The surface covered by the binder, on a DUF192 domain-containing protein from Cyanophyceae, combined a largely nonpolar helical stretch with loops bearing aromatic and charged side chains. The binder, a miniprotein of 79 residues, lay against it with its first two helices.

The target sequence was: MADPRGQQLAVTAVTTLGGEEIFLEVAATPQQQALGLMYRDALPDDRGMLFPLGRPRPVSFWMKNVPVALDMVFIYNGTVQGIAADVPPCTADPCPTYGPGDQLIDQVIELRAGRAAELGLSEGDEVVIAPL

The starting binder sequence was: DELLEKFIRQLKSDFKFFAQQAEDWKEELSKEEFLELFEMFAEMPLEDFLKNGGDEEEGEKAFEKMVEEFEKYLDEVYQ

Here is the predicted structure of the unmutated complex.
Amino acid sequence: MADPRGQQLAVTAVTTLGGEEIFLEVAATPQQQALGLMYRDALPDDRGMLFPLGRPRPVSFWMKNVPVALDMVFIYNGTVQGIAADVPPCTADPCPTYGPGDQLIDQVIELRAGRAAELGLSEGDEVVIAPL
Amino acid sequence: DELLEKFIRQLKSDFKFFAQQAEDWKEELSKEEFLELFEMFAEMPLEDFLKNGGDEEEGEKAFEKMVEEFEKYLDEVYQ
Repeated sequence: MADPRGQQLAVTAVTTLGGEEIFLEVAATPQQQALGLMYRDALPDDRGMLFPLGRPRPVSFWMKNVPVALDMVFIYNGTVQGIAADVPPCTADPCPTYGPGDQLIDQVIELRAGRAAELGLSEGDEVVIAPL
Repeated sequence: DELLEKFIRQLKSDFKFFAQQAEDWKEELSKEEFLELFEMFAEMPLEDFLKNGGDEEEGEKAFEKMVEEFEKYLDEVYQ
């Protein structure tokens, strides 16, 4: 039984990464972005969560209350700026944060841990995200 | 004592994380909505504190103080 504290968001976007279609739950509001993948089981291989950030800005993400490891893909203007791979659940406060420092980011995609490597994602790769 | 110290560290970590979002999220949330969001997340470590045998009065006091401090911070952000 899925933990009821986790959110299930509408799949309203898709991207092709490494030749594979990845369907994205979109965390569009601050409330949805704050909760993210907290309390969620591992995502399927063809699923991710998209965090559209509006204005480009430096970002920090964390793994508080996320029970499984994740890959975080930081994107600016359609280009991968950095990847935090195999980010483990936070087991002790304060939770570490992850992000590409001062670089401007306008979108983040979270995937099951290991998925970015399986897809061959690297800094500089183009990412096109389309509405469904 | 050790349990309370852990709880306070959790609250401070939540404060810092939400504060990092403040300049961007103030464009989409009212101050009241932002405060409610913080409260909702601060209830998570409070619940854990109490389930692990933490004293209810100490827990509620620390929780209420942190919420008040975050509200004062938001007053600065939204001024």

All structures and changes in binding described here were predicted by computation, and none was measured. Each candidate carried mutations in the binder and was compared with the incumbent, the best design up to that point.

The first candidate was Gln10Ser, in helix 1, where the glutamine had touched and hydrogen-bonded to target Asp93. The variant was predicted to gain affinity and became the incumbent. Serine kept those contacts and added a hydrogen bond to target Lys64, suggesting that a short polar side chain fitted better between the two loop residues.

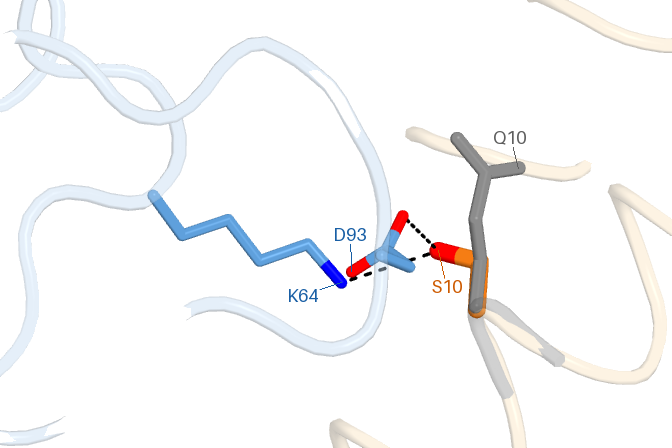
Gln10Ser beside target Lys64 and Asp93, with the old side chain in gray, the new one in orange and target residues in blue. Throughout, dashed lines are the polar contacts of just the one model drawn; the text goes by what most predictions agree on, which may be fewer bonds.

One turn along the helix, Asp14Gln replaced the partner of target Lys64 in a salt bridge. This binder kept its modelled affinity and was not adopted. Gln14 only grazed target Trp62, while binder Ser13 gained a hydrogen bond to target Asp93. The salt bridge was apparently dispensable, or its loss was offset.

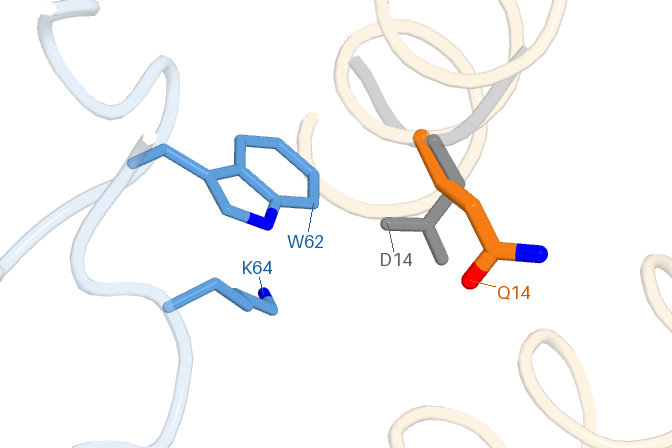
Asp14Gln with target Trp62 and Lys64.

Arg9Val and Phe17Ile were tested together. The arginine had skimmed target Asp93 and Pro94, and the phenylalanine had rested on target Trp62. Predicted binding fell sharply, and the pair was discarded. Val9 packed against Pro94, and Ile17 against Trp62 and Thr97, so the contacts offered no obvious explanation. Losing an aromatic ring beside the tryptophan may have mattered, but neither mutation was tested alone.

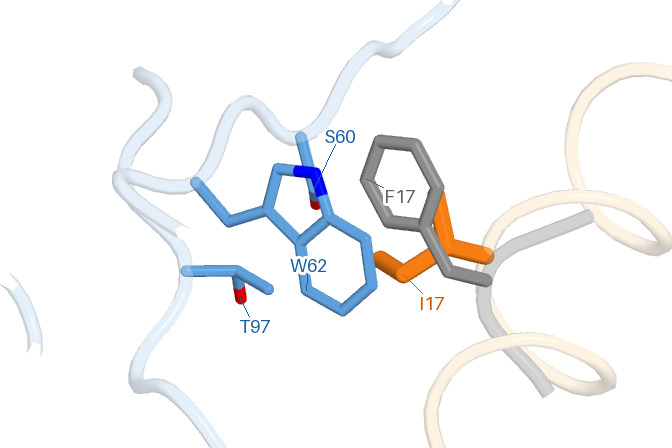
Phe17Ile with target Ser60, Trp62 and Thr97.

Asp14Asn was combined with Glu23Arg, altering the salt bridge to target Lys64 and a residue that had brushed target Arg55. The candidate was expected to match the incumbent, which stayed in place. Asn14 hydrogen-bonded to Lys64, Arg23 found no stable partner, and binder Asp24 traded its salt bridge with target Arg57 for a backbone hydrogen bond. Again, position 14 seemed not to need a charge.

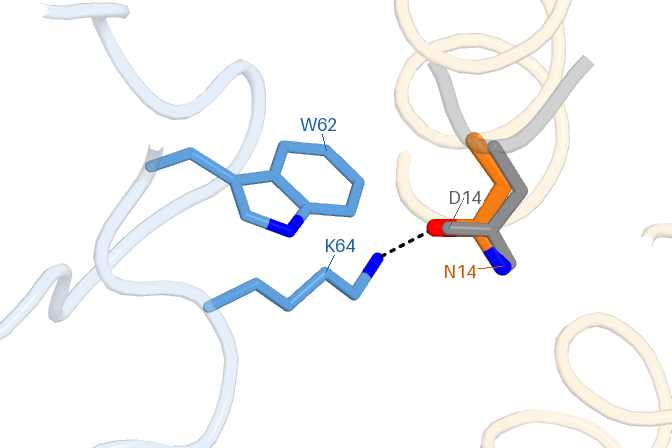
Asp14Asn with target Trp62 and Lys64.

Leu3Gln, at a position with no lasting target contact, was paired with Ser10Gln, which replaced the serine bonded to target Lys64 and Asp93. The binder lost predicted affinity and was set aside. Gln3 made no stable contact, and the restored Gln10 held Asp93 but not Lys64. This agreed with the earlier preference for serine, although a contribution from position 3 could not be excluded.

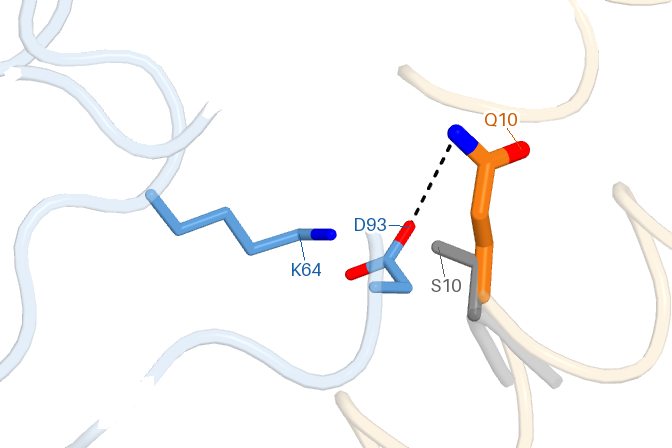
Ser10Gln with target Lys64 and Asp93.

Asp24Tyr changed a helix 1 residue that had formed salt bridges with target Arg55 and Arg57. Computed binding rose, and the candidate became the incumbent. Tyr24 packed against Arg57, while binder Glu27 took up a salt bridge with Arg55. An aromatic ring can lie favorably along an arginine side chain, and this probably served better than an exposed ion pair competing with water.

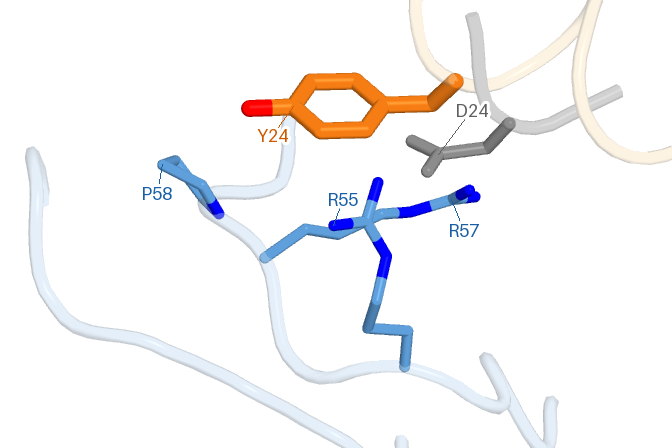
Asp24Tyr with target Arg55, Arg57 and Pro58.

The next candidate joined Asp14Ile, at the salt bridge to target Lys64, with Met44Phe in helix 2, where methionine had touched target Tyr39. It was predicted to gain affinity, and both mutations were carried forward. Ile14 packed against Lys64, and Phe44 reached target Arg5 and Leu35 as well as Tyr39. Broader nonpolar contact probably outweighed the lost salt bridge and a lost backbone hydrogen bond from binder Ser10 to Lys64, but the credit could not be divided between the mutations.

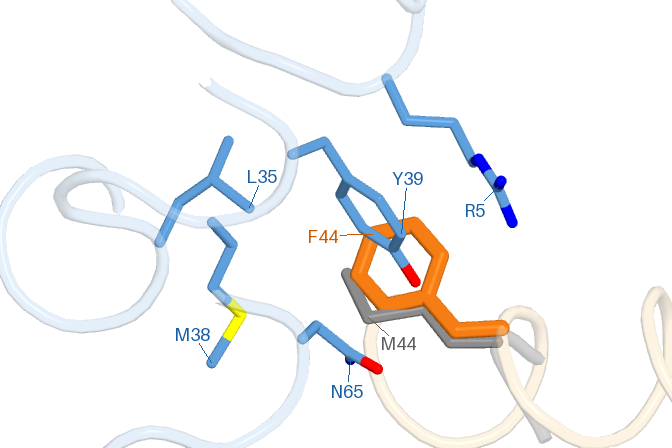
Met44Phe with target Arg5, Leu35, Met38, Tyr39 and Asn65.

Phe18Arg replaced a helix 1 ring that had lain against target Ala34. The binder suffered a large loss of modelled affinity and was rejected. In an altered pose, Arg18 formed a hydrogen bond with target Asn77 and a salt bridge with Asp106, both outside the original site, while binder Glu27 and Phe44 lost contacts. A charge at this nonpolar position may have disturbed how the helices sat on the target.

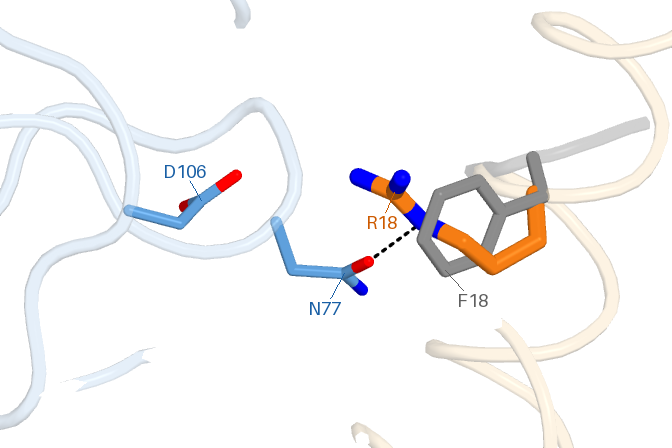
Phe18Arg with target Asn77 and Asp106, the old binder laid onto the new pose.

Ser10His and Gln21Ile together changed the serine bonded to target Lys64 and Asp93 and a glutamine at the fringe of target Ser60. Predicted binding dropped steeply, and the incumbent remained. The complex could not be modelled reliably, so no new contacts could be assigned. Crowding by histidine was plausible, but its effect could not be separated from that of the isoleucine.

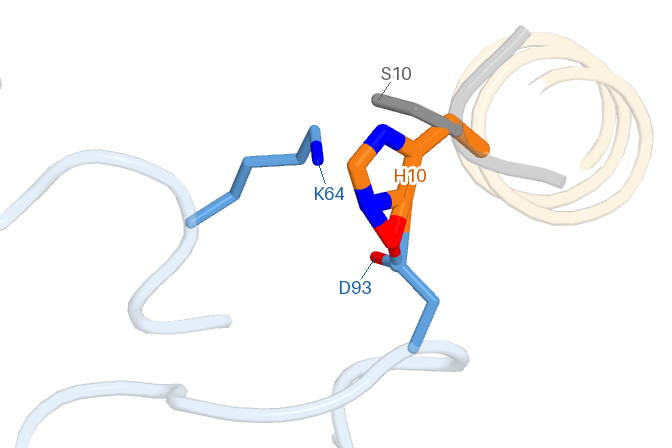
Ser10His with target Lys64 and Asp93.

Gln21Asn shortened the same glutamine near target Ser60. The variant was expected to keep the incumbent's affinity and was not taken further. Asn21 had no persistent partner, and binder Phe17, Phe18 and Leu37 each lost some packing. The glutamine's marginal contact seemed to contribute little.

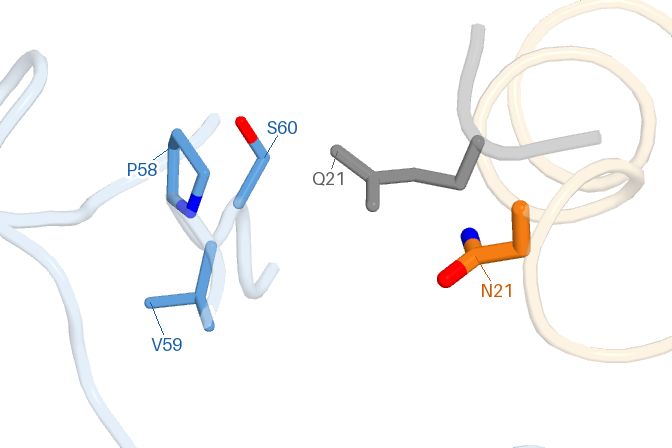
Gln21Asn with target Pro58, Val59 and Ser60.

Ser10Leu put a nonpolar side chain in place of the serine bonded to target Lys64 and Asp93. This binder lost much of its predicted affinity and was dropped. Leu10 touched Asp93 but formed neither hydrogen bond, and binder Ser13, Phe17 and Phe18 lost contacts. The larger residue probably displaced the helix while leaving charged target groups without a polar partner.

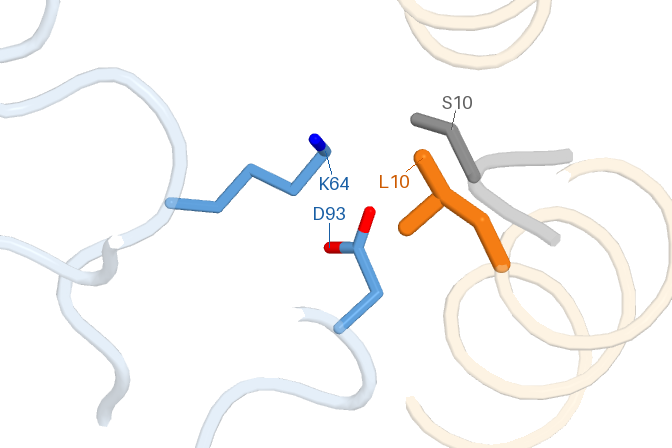
Ser10Leu with target Lys64 and Asp93.

Glu28Asp shortened a residue at the end of helix 1 that had packed against target Pro30. Computed binding was essentially flat, and the incumbent stood. Asp28 still reached the proline, suggesting that the extra length was unnecessary. Binder Phe18 and Leu37 lost touch with target Ala34 at no evident cost.

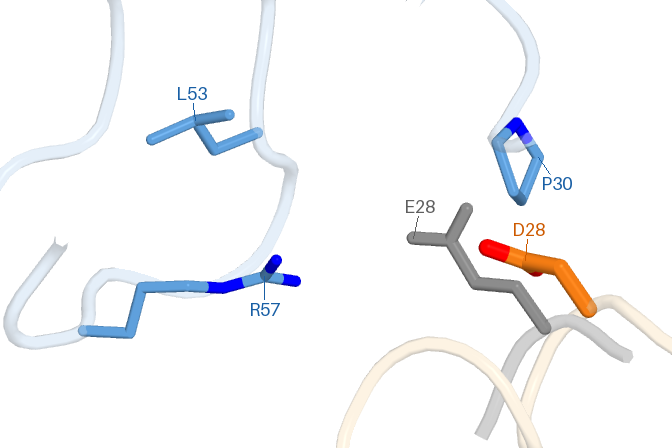
Glu28Asp with target Pro30, Leu53 and Arg57.

Ser10Arg introduced a long, positive side chain where serine had bonded to target Lys64 and Asp93. The variant was predicted to lose a great deal of affinity and was rejected. No dependable pose emerged. Arginine might in principle have paired with Asp93, but its bulk, perhaps with repulsion from Lys64, seemed to prevail, consistent with the other large residues tried here.

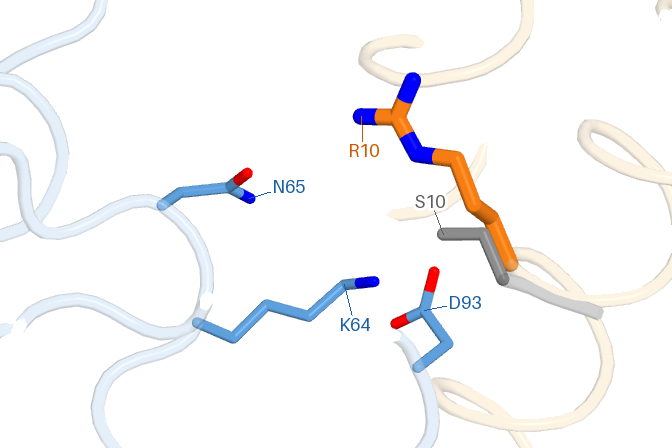
Ser10Arg with target Lys64, Asn65 and Asp93.

Phe41Trp and Phe44Trp enlarged two rings on helix 2. The former had contacted target Ala34, Leu35 and Met38, and the latter Arg5, Leu35 and Tyr39. The binder's modelled affinity fell heavily, and neither mutation was kept. Its placement on the target was uncertain. The patch probably lacked room for both tryptophans, though either might have been responsible.

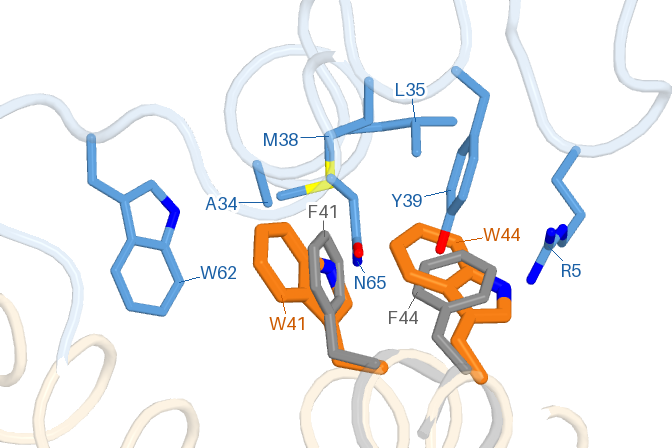
Phe41Trp and Phe44Trp with target Arg5, Ala34, Leu35, Met38, Tyr39, Trp62 and Asn65.

Leu37Arg altered a helix 2 residue that had sat against target Gln31 and Ala34. Predicted binding declined sharply, leaving the incumbent unchanged. Here too the model gave no trustworthy arrangement. The likely cause was the cost of burying a long, charged side chain against the largely nonpolar target helix.

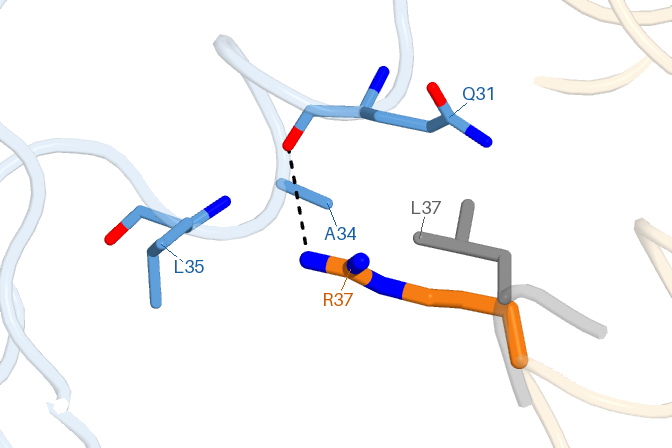
Leu37Arg with target Gln31, Ala34 and Leu35.

Glu27Lys reversed the charge of the residue that had formed a salt bridge with target Arg55. The candidate was expected to bind about as well as the incumbent and was not adopted. Lys27 lay close to Arg55 despite their like charges. Water probably screened this pair, leaving little to gain from attraction or lose from repulsion.

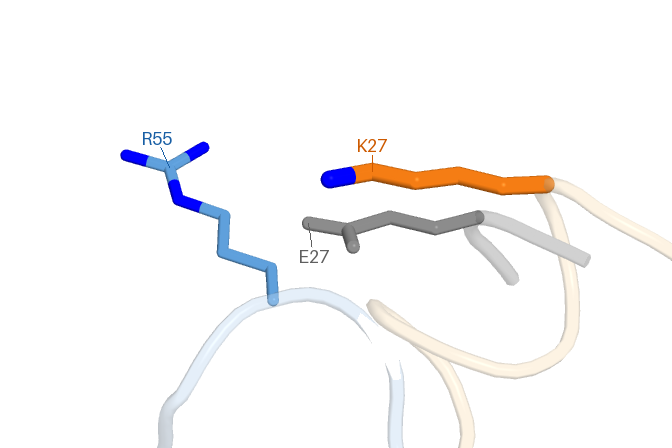
Glu27Lys with target Arg55.

Phe41Ile replaced the ring that had contacted target Ala34, Leu35 and Met38 with a smaller, branched side chain. The binder gained predicted affinity and became the incumbent. Ile41 retained Ala34 and Met38 but not Leu35, so the contacts alone did not explain the gain. A compact residue may have let the helices settle together more comfortably, which would also fit the result with the tryptophans.

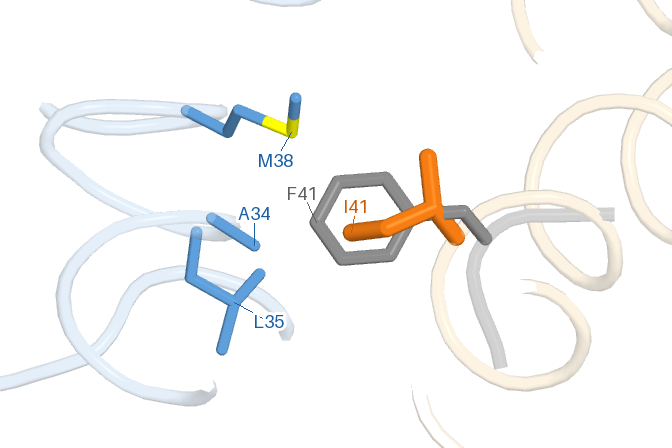
Phe41Ile with target Ala34, Leu35 and Met38.

Arg9Met and Glu28Phe changed residues that had grazed target Asp93 and packed against target Pro30, respectively. Computed binding stayed level, and the pair was not retained. Met9 packed against Asp93 and Phe28 against Pro30, while binder Tyr24 added contacts with target Gln33 and Leu53, and binder Gln21 with Ser60. Both mutated positions seemed tolerant, unless their effects cancelled.

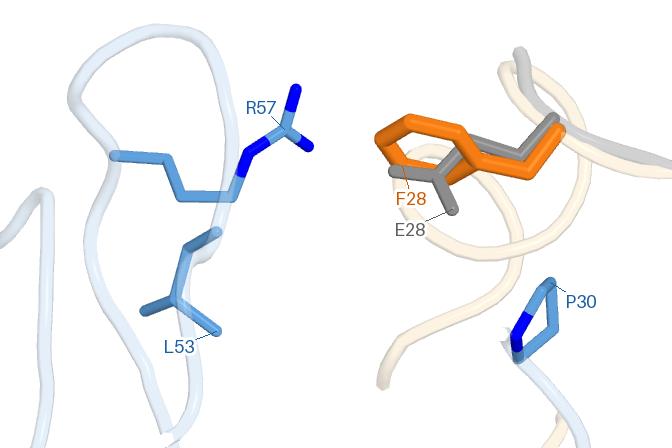
Glu28Phe with target Pro30, Leu53 and Arg57.

The best design overall carried Gln10Ser, Asp14Ile, Asp24Tyr, Phe41Ile and Met44Phe. It was predicted to bind far better than the starting binder, with a confidently modelled interface.

Its sequence was: DELLEKFIRSLKSIFKFFAQQAEYWKEELSKEEFLELFEMIAEFPLEDFLKNGGDEEEGEKAFEKMVEEFEKYLDEVYQ

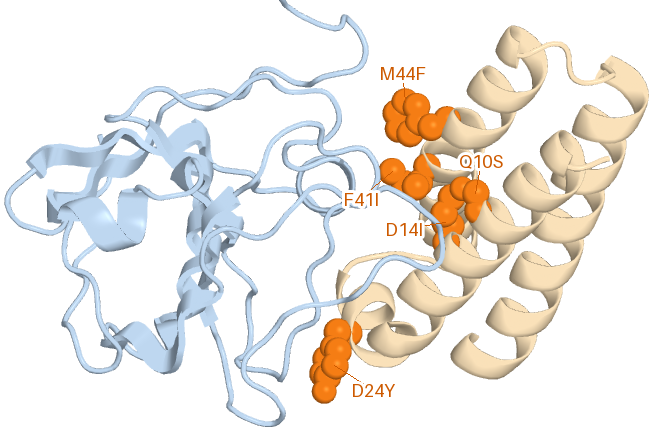
The final complex, with the target in pale blue, the binder in pale orange and side chains differing from the start as orange spheres.

Along helix 1, the predictions favored a small hydrogen-bonding residue at position 10, where serine engaged target Lys64 and Asp93, and an aromatic ring at position 24 against target Arg55 and Arg57. Between them, Ile14 and Phe17 covered target Trp62, although neither was assessed in isolation. Binder Trp25 and Leu29, never varied, lay against target Pro30. Along helix 2, the preferred face was nonpolar and moderate in size, with Leu37 and Ile41 on the target helix around Ala34, and Phe44 reaching target Arg5, Leu35, Met38 and Tyr39.

Salt bridges from positions 14, 24 and 27 appeared replaceable, and position 28 accepted varied side chains. The predictions argued against larger residues at position 10, arginine at positions 18 or 37, tryptophan at both 41 and 44, and the combination of Arg9Val with Phe17Ile. What they favored for this target was closely fitted nonpolar and aromatic packing, with a small polar side chain between its Lys64 and Asp93.